# Mutating a minibinder against a Lawsonia intracellularis protein

The target was a putative protein synthesis inhibitor from Lawsonia intracellularis.

Target sequence: MINAISAITPVRPIDPYPQNILTNECIYLCELPRDPSTNTIPETIEEQTQQVMKNIEASLAASGLGFHHVTKVSITLVNPSNYKLVKRIYDHFFLGYNPECRFHAASMLREHSQIEVEVVAVKTNDPM

Starting binder sequence: PLRRRIPVRLPDGDVVIDFEGDVPVIVARDGRRVVRFRVYNLPDRRVFEVELDGVWYRAEVPN

Predicted starting complex, target first:
Amino acid sequence: MINAISAITPVRPIDPYPQNILTNECIYLCELPRDPSTNTIPETIEEQTQQVMKNIEASLAASGLGFHHVTKVSITLVNPSNYKLVKRIYDHFFLGYNPECRFHAASMLREHSQIEVEVVAVKTNDPM
Amino acid sequence: PLRRRIPVRLPDGDVVIDFEGDVPVIVARDGRRVVRFRVYNLPDRRVFEVELDGVWYRAEVPN
């Protein structure tokens, strides 16, 4: 039985919840393969996969995190036959780490992308 | 059966946190690319907080 209490009313920073009970600070990222220097999406799935992983890396670094903080990855492809190529490139970025990774298919993605990558990263070392 | 999808209500729409096992997953984000959130595990409940433009919003779920 779940009795969720959700409110639109904000909580203040340094809320009365004691900091010693904080279990995880987490970040969710969703990236498309847009090249930030040109504001364009590369043409091939190979280039898009490399670009989206670089975008994930940059967004993690902006939060003081790296790939070793990632606990879940979701990869959505327009063409599932690209799975092996995408997985090979993805594995180079996650070398030595093995977060849960799931692949999905979609009939289309935003901005005509062939790939979209979502990650959840966790700041604390406590396992969850 | 327990629900594993917890909405955190924000002024511009909900962020849904999903828990399959012990690992949090964000499921619906109203097109957001970056969501910072916190999870607190208390003896009797879990608490989720989600940040929007520097402001935190909370949902609590009994265990």

All structures and binding outcomes described here are computed predictions, not measurements.

## Trial 1: Pro1Ser/Val25Glu/Arg29Asn

Binder Val25, on the third strand, lay against target Lys72, while loop residues Pro1 and Arg29 made no lasting contact. The combination was predicted to strengthen binding and became the best design so far. The binder repositioned, Asn29 grazed target Tyr28, and Glu25 formed salt bridges with target Lys72 and Arg102, despite nearby Glu100. Charge pairing plausibly helped, although no mutation was tested alone.

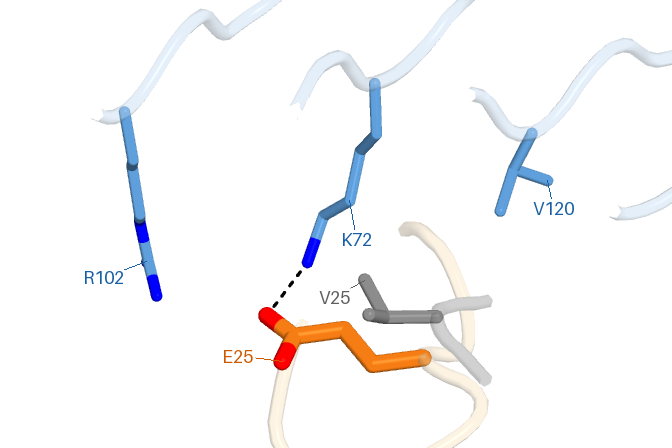
Val25Glu is shown with target Lys72, Arg102 and Val120, with the old side chain gray, the new one orange and target residues blue. Only one of the repeated predictions is pictured each time, with dashes for its possible hydrogen bonds; a bond that most other predictions lack is treated as absent in the text.

## Trial 2: Arg58Asn

On the binder's sixth strand, Arg58 rested against target Tyr17. The mutant underperformed in silico and was dropped. Asn58 touched target Val11 instead, and the binder moved, suggesting that reaching Tyr17 takes a longer side chain.

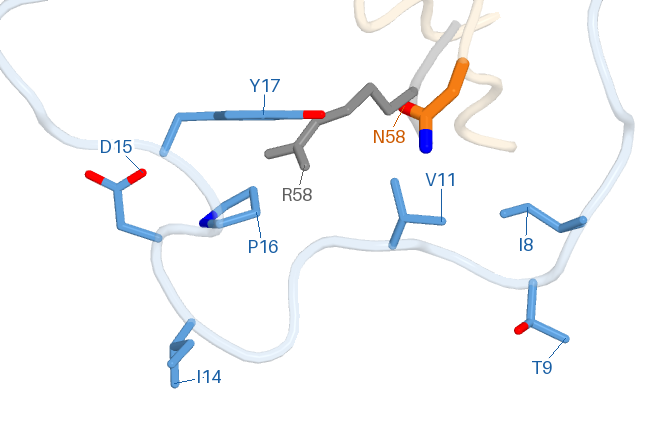
Arg58Asn is shown with target residues including Val11 and Tyr17.

## Trial 3: Val23Tyr/Leu52His

Binder loop residue Val23 touched target Thr71 and Lys72, hydrogen-bonding to the latter through its backbone; Leu52, on the fifth strand, had no target partner. This pair was predicted to be beneficial and was carried forward. Tyr23 kept only the Thr71 contact, His52 stayed clear of the target, and binder Asn29 settled against target Tyr28. These modest changes did not reveal which mutation mattered.

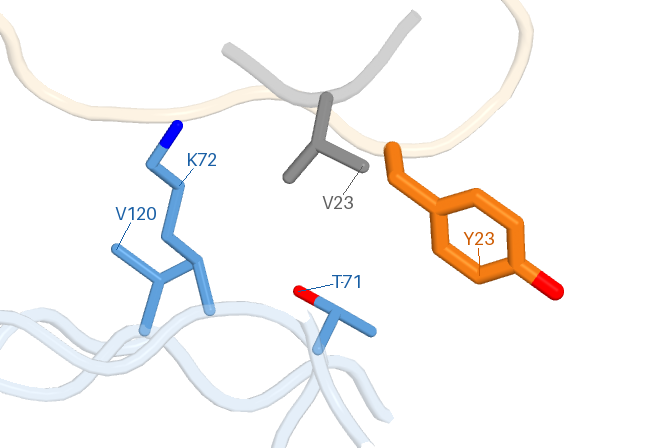
Val23Tyr is shown with target Thr71, Lys72 and Val120.

## Trial 4: Arg4Ile/Leu42Met

Binder Arg4, in a loop, brushed target Ile2, and Leu42, on the fourth strand, lay against target Tyr17 and Ile21. The result was a much poorer predicted binder and was discarded. Met42 kept both partners and Ile4 grazed target Ala4, but binder Glu25 lost its salt bridge to target Lys72. An indirect disturbance seemed likely, from either mutation.

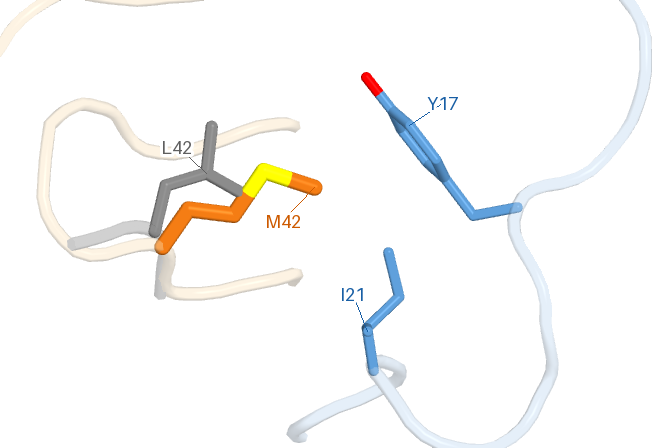
Leu42Met is shown with target Tyr17 and Ile21.

## Trial 5: Ile6Val

Ile6, on the binder's first strand, touched target Ala4. Shortening it was predicted to be neutral, and Ile6 stayed. Valine lost the contact, which therefore probably contributed little.

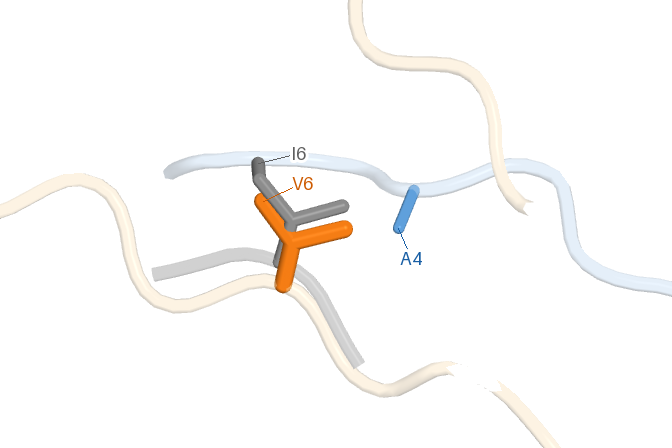
Ile6Val is shown with target Ala4.

## Trial 6: Phe37Met

Binder Phe37, on the fourth strand, paired its backbone with target Cys26 and nestled against Cys26 and Ile27. Methionine was predicted to destabilize the complex markedly and was not kept. The backbone pairing survived, but contact with Ile27 did not. A flexible chain probably filled this hydrophobic site less well than the flat ring.

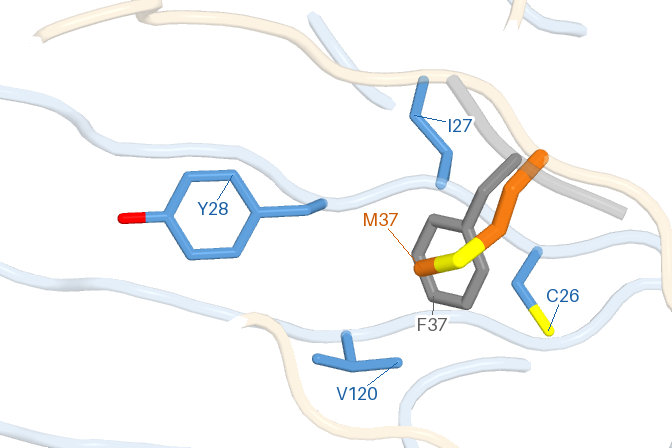
Phe37Met is shown with target Cys26, Ile27, Tyr28 and Val120.

## Trial 7: Tyr23Val/Phe37Ala

Binder Tyr23 leaned on target Thr71, and Phe37 covered target Cys26 and Ile27. Together the mutations were predicted to weaken binding, so both were dropped. Val23 touched target Val122, Ala37 retained only the backbone pairing, and binder Arg38 lost its salt bridge to target Glu25. Removing the Phe37 ring was a plausible cause, though not isolated here.

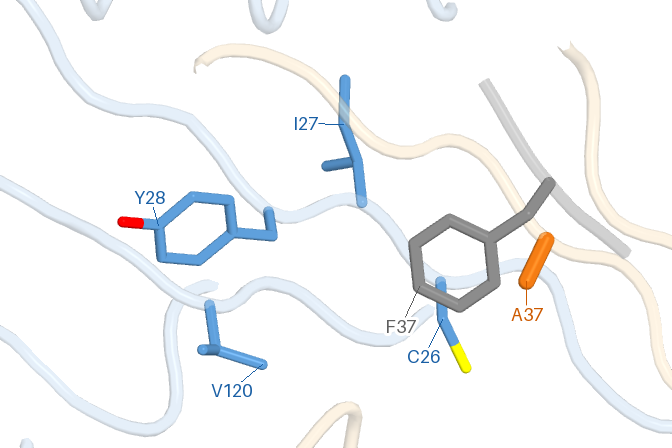
Phe37Ala is shown with target Cys26, Ile27, Tyr28 and Val120.

## Trial 8: Asp30Ser

Asp30 sat in a binder loop without a regular target partner. The serine variant outperformed the best design so far in silico and replaced it. Ser30 made no contact either, leaving the gain unexplained; altered charge or loop preference may have contributed.

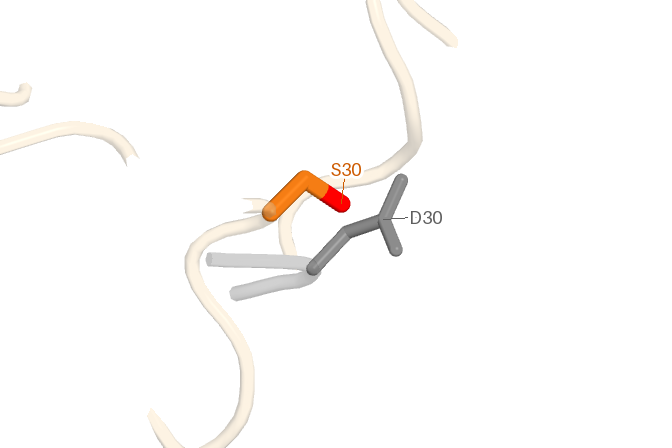
Asp30Ser is shown, with no target residue close enough to draw.

## Trial 9: Gly31Val/Asn41Arg/Arg58Ala

Binder Gly31 lay in a loop free of the target, Asn41 paired its backbone with target Leu22, and Arg58 now only skimmed target Pro10 and Tyr17. The triple mutation was predicted to be deleterious and was set aside. Arg41 added packing against Leu22, but Val31 and Ala58 touched nothing. The binder shifted, losing its contacts from Tyr23 to target Thr71 and from Asn29 to target Tyr28. Shortening Arg58 may again have hurt, as might stiffening the glycine loop.

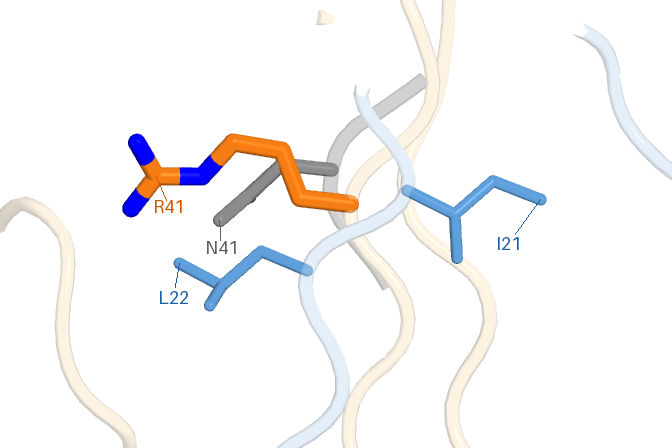
Asn41Arg is shown with target Ile21 and Leu22.

## Trial 10: Glu20Ser

Binder loop residue Glu20 had formed a salt bridge with target Arg102 in the starting design, but no longer had a partner. Serine was predicted to stabilize the complex and was retained. Ser20 also stayed off the target, while binder Trp56 gained contact with target Pro13. Any benefit was presumably indirect.

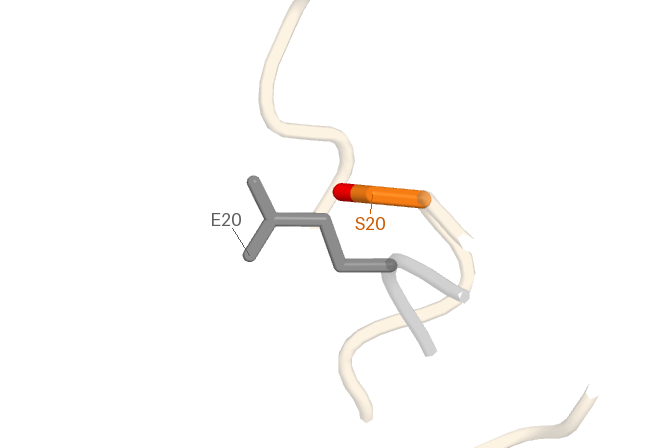
Glu20Ser is shown, with no target residue near enough to appear.

## Trial 11: Phe37Trp

Binder Phe37 still sat against target Cys26 and Ile27. Tryptophan gave a far poorer predicted binder, so phenylalanine remained. Trp37 kept those contacts and also reached target Tyr28 and Val120. Since both smaller and larger replacements fared worse, the site probably rewarded a particular shape over sheer contact area.

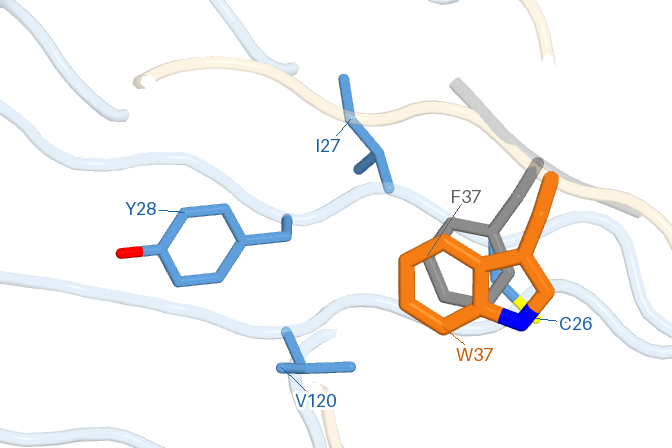
Phe37Trp is shown with target Cys26, Ile27, Tyr28 and Val120.

## Trial 12: Pro7Leu/Ile26Val/Ala59Trp

On the binder's strands, Pro7 made a backbone hydrogen bond to target Ser6, Ile26 touched target Tyr28, and Ala59 lay against target Ser6. The set was predicted to weaken binding greatly and was abandoned. Val26 kept its partner, Leu7 merely brushed target Ile5, and Trp59 moved onto target Ala7. Binder Val55 and Trp56 lost target Pro10 and Pro13, respectively. Bulk at position 59 may have displaced the sixth strand, but the other mutations could share the blame.

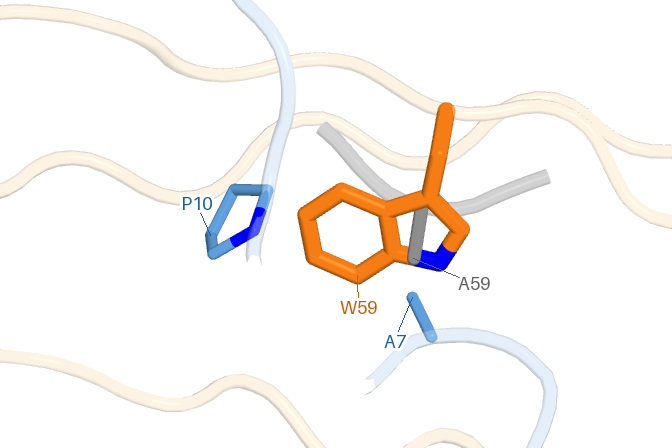
Ala59Trp is shown with target Ala7 and Pro10, the old binder superposed on the new pose.

## Trial 13: His52Leu

Binder His52 had no persistent target contact. Restoring leucine was predicted to be strongly deleterious, and histidine stayed. Leu52 was equally out of contact, yet binder Glu25 lost its packing against target Lys72, and binder Phe37 against target Ile27. Histidine may have acted through the binder's own structure, and so may have contributed to the gain in trial 3.

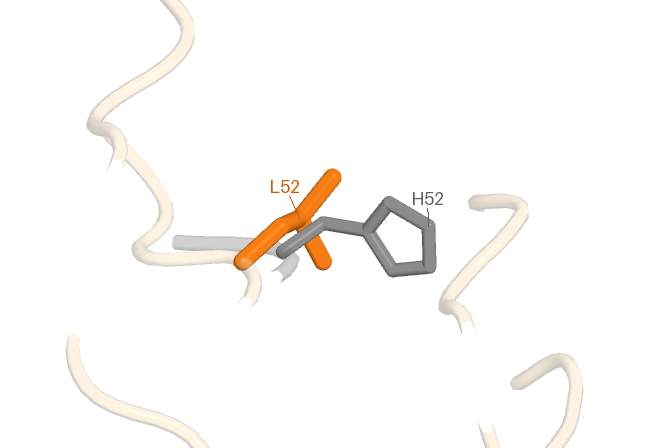
His52Leu is shown, with no target residue within drawing range.

## Trial 14: Ala59Val

Binder Ala59 rested against target Ser6. Valine underperformed badly in silico and was not adopted. It still touched Ser6, but binder Tyr23 and Glu25 lost their packing against target Thr71 and Lys72. Consistent with the tryptophan variant, there seemed to be little room here, even for a small branched side chain.

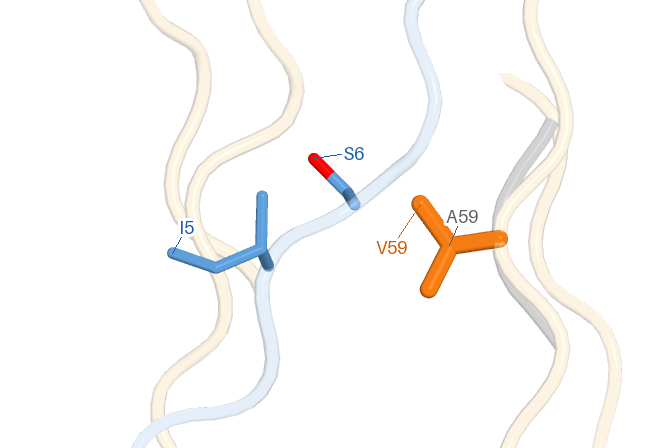
Ala59Val is shown with target Ile5 and Ser6.

## Trial 15: Arg5Phe/Arg32Val/Arg33Gln

Binder Arg5, on the first strand, grazed target Ile2, and loop residue Arg32 grazed target Tyr28. Neighboring Arg33 paired its backbone with target Cys30 and stretched across Cys30, Leu32 and the like-charged Arg110. The changes were predicted to destabilize the complex substantially and were discarded. The binder moved, Phe5 made no contact, Val32 skimmed Tyr28 and Cys30, and Gln33 kept only the backbone pairing. Losing Arg33's packing may have outweighed any relief of repulsion, though all three mutations removed positive charge.

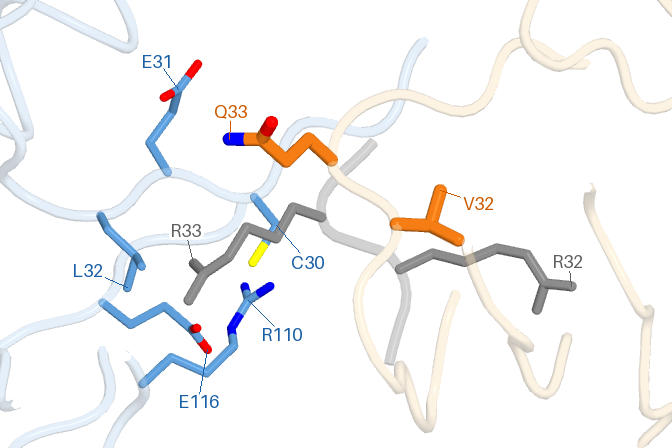
Arg33Gln and Arg32Val are shown with target residues including Cys30, Leu32 and Arg110.

## Trial 16: Arg33Lys/Phe37Ala

Binder Arg33 spanned target Cys30, Leu32 and Arg110, and Phe37 lay on target Cys26 and Ile27. This variant was a much poorer predicted binder and was not kept. Both backbone pairings persisted, but Lys33 packed only against Arg110, still like-charged, and Ala37 lost the ring's contacts. Both losses probably mattered, though their shares could not be separated.

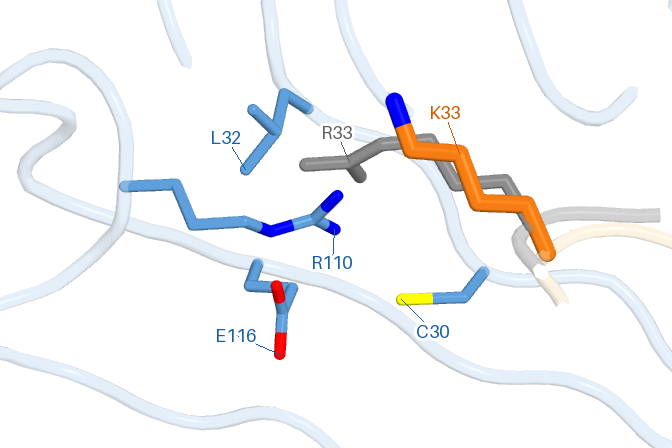
Arg33Lys is shown with target Cys30, Leu32, Arg110 and Glu116.

## The final design

The best design overall came from trial 10 and carried Pro1Ser/Glu20Ser/Val23Tyr/Val25Glu/Arg29Asn/Asp30Ser/Leu52His. It was a far better predicted binder than the start, with a confidently modeled interface.

Final binder sequence: SLRRRIPVRLPDGDVVIDFSGDYPEIVANSGRRVVRFRVYNLPDRRVFEVEHDGVWYRAEVPN

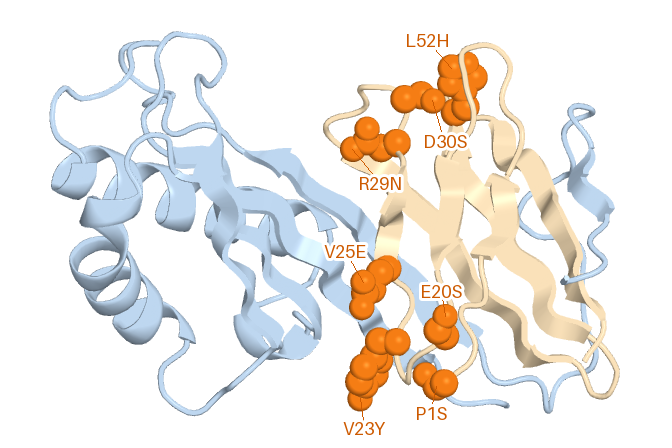
The final complex is shown with the target pale blue, the binder pale orange and side chains that differ from the start as orange spheres.

## What this target wants

The predictions favored preserving two stretches of backbone pairing: binder residues 33 to 41 along target Leu22 to Cys30, and binder residues 56 to 60 along target Ile5 to Val11. Within them, they preferred phenylalanine at binder position 37 against target Cys26 and Ile27, a small alanine at 59 against target Ser6, and a long arginine at 58 near target Tyr17. Arginine at 33 and leucine at 42 also looked worth keeping, though neither was changed alone.

Around this core, the favored binder had Glu25 paired with target Lys72, Tyr23 against target Thr71 and Asn29 against target Tyr28, each introduced alongside other mutations. Away from direct contact, the predictions favored histidine over leucine at binder position 52, and serine over acidic residues at 20 and 30. They argued against resizing Phe37, enlarging Ala59 or shortening Arg58, and against assuming that extra contacts make a better design.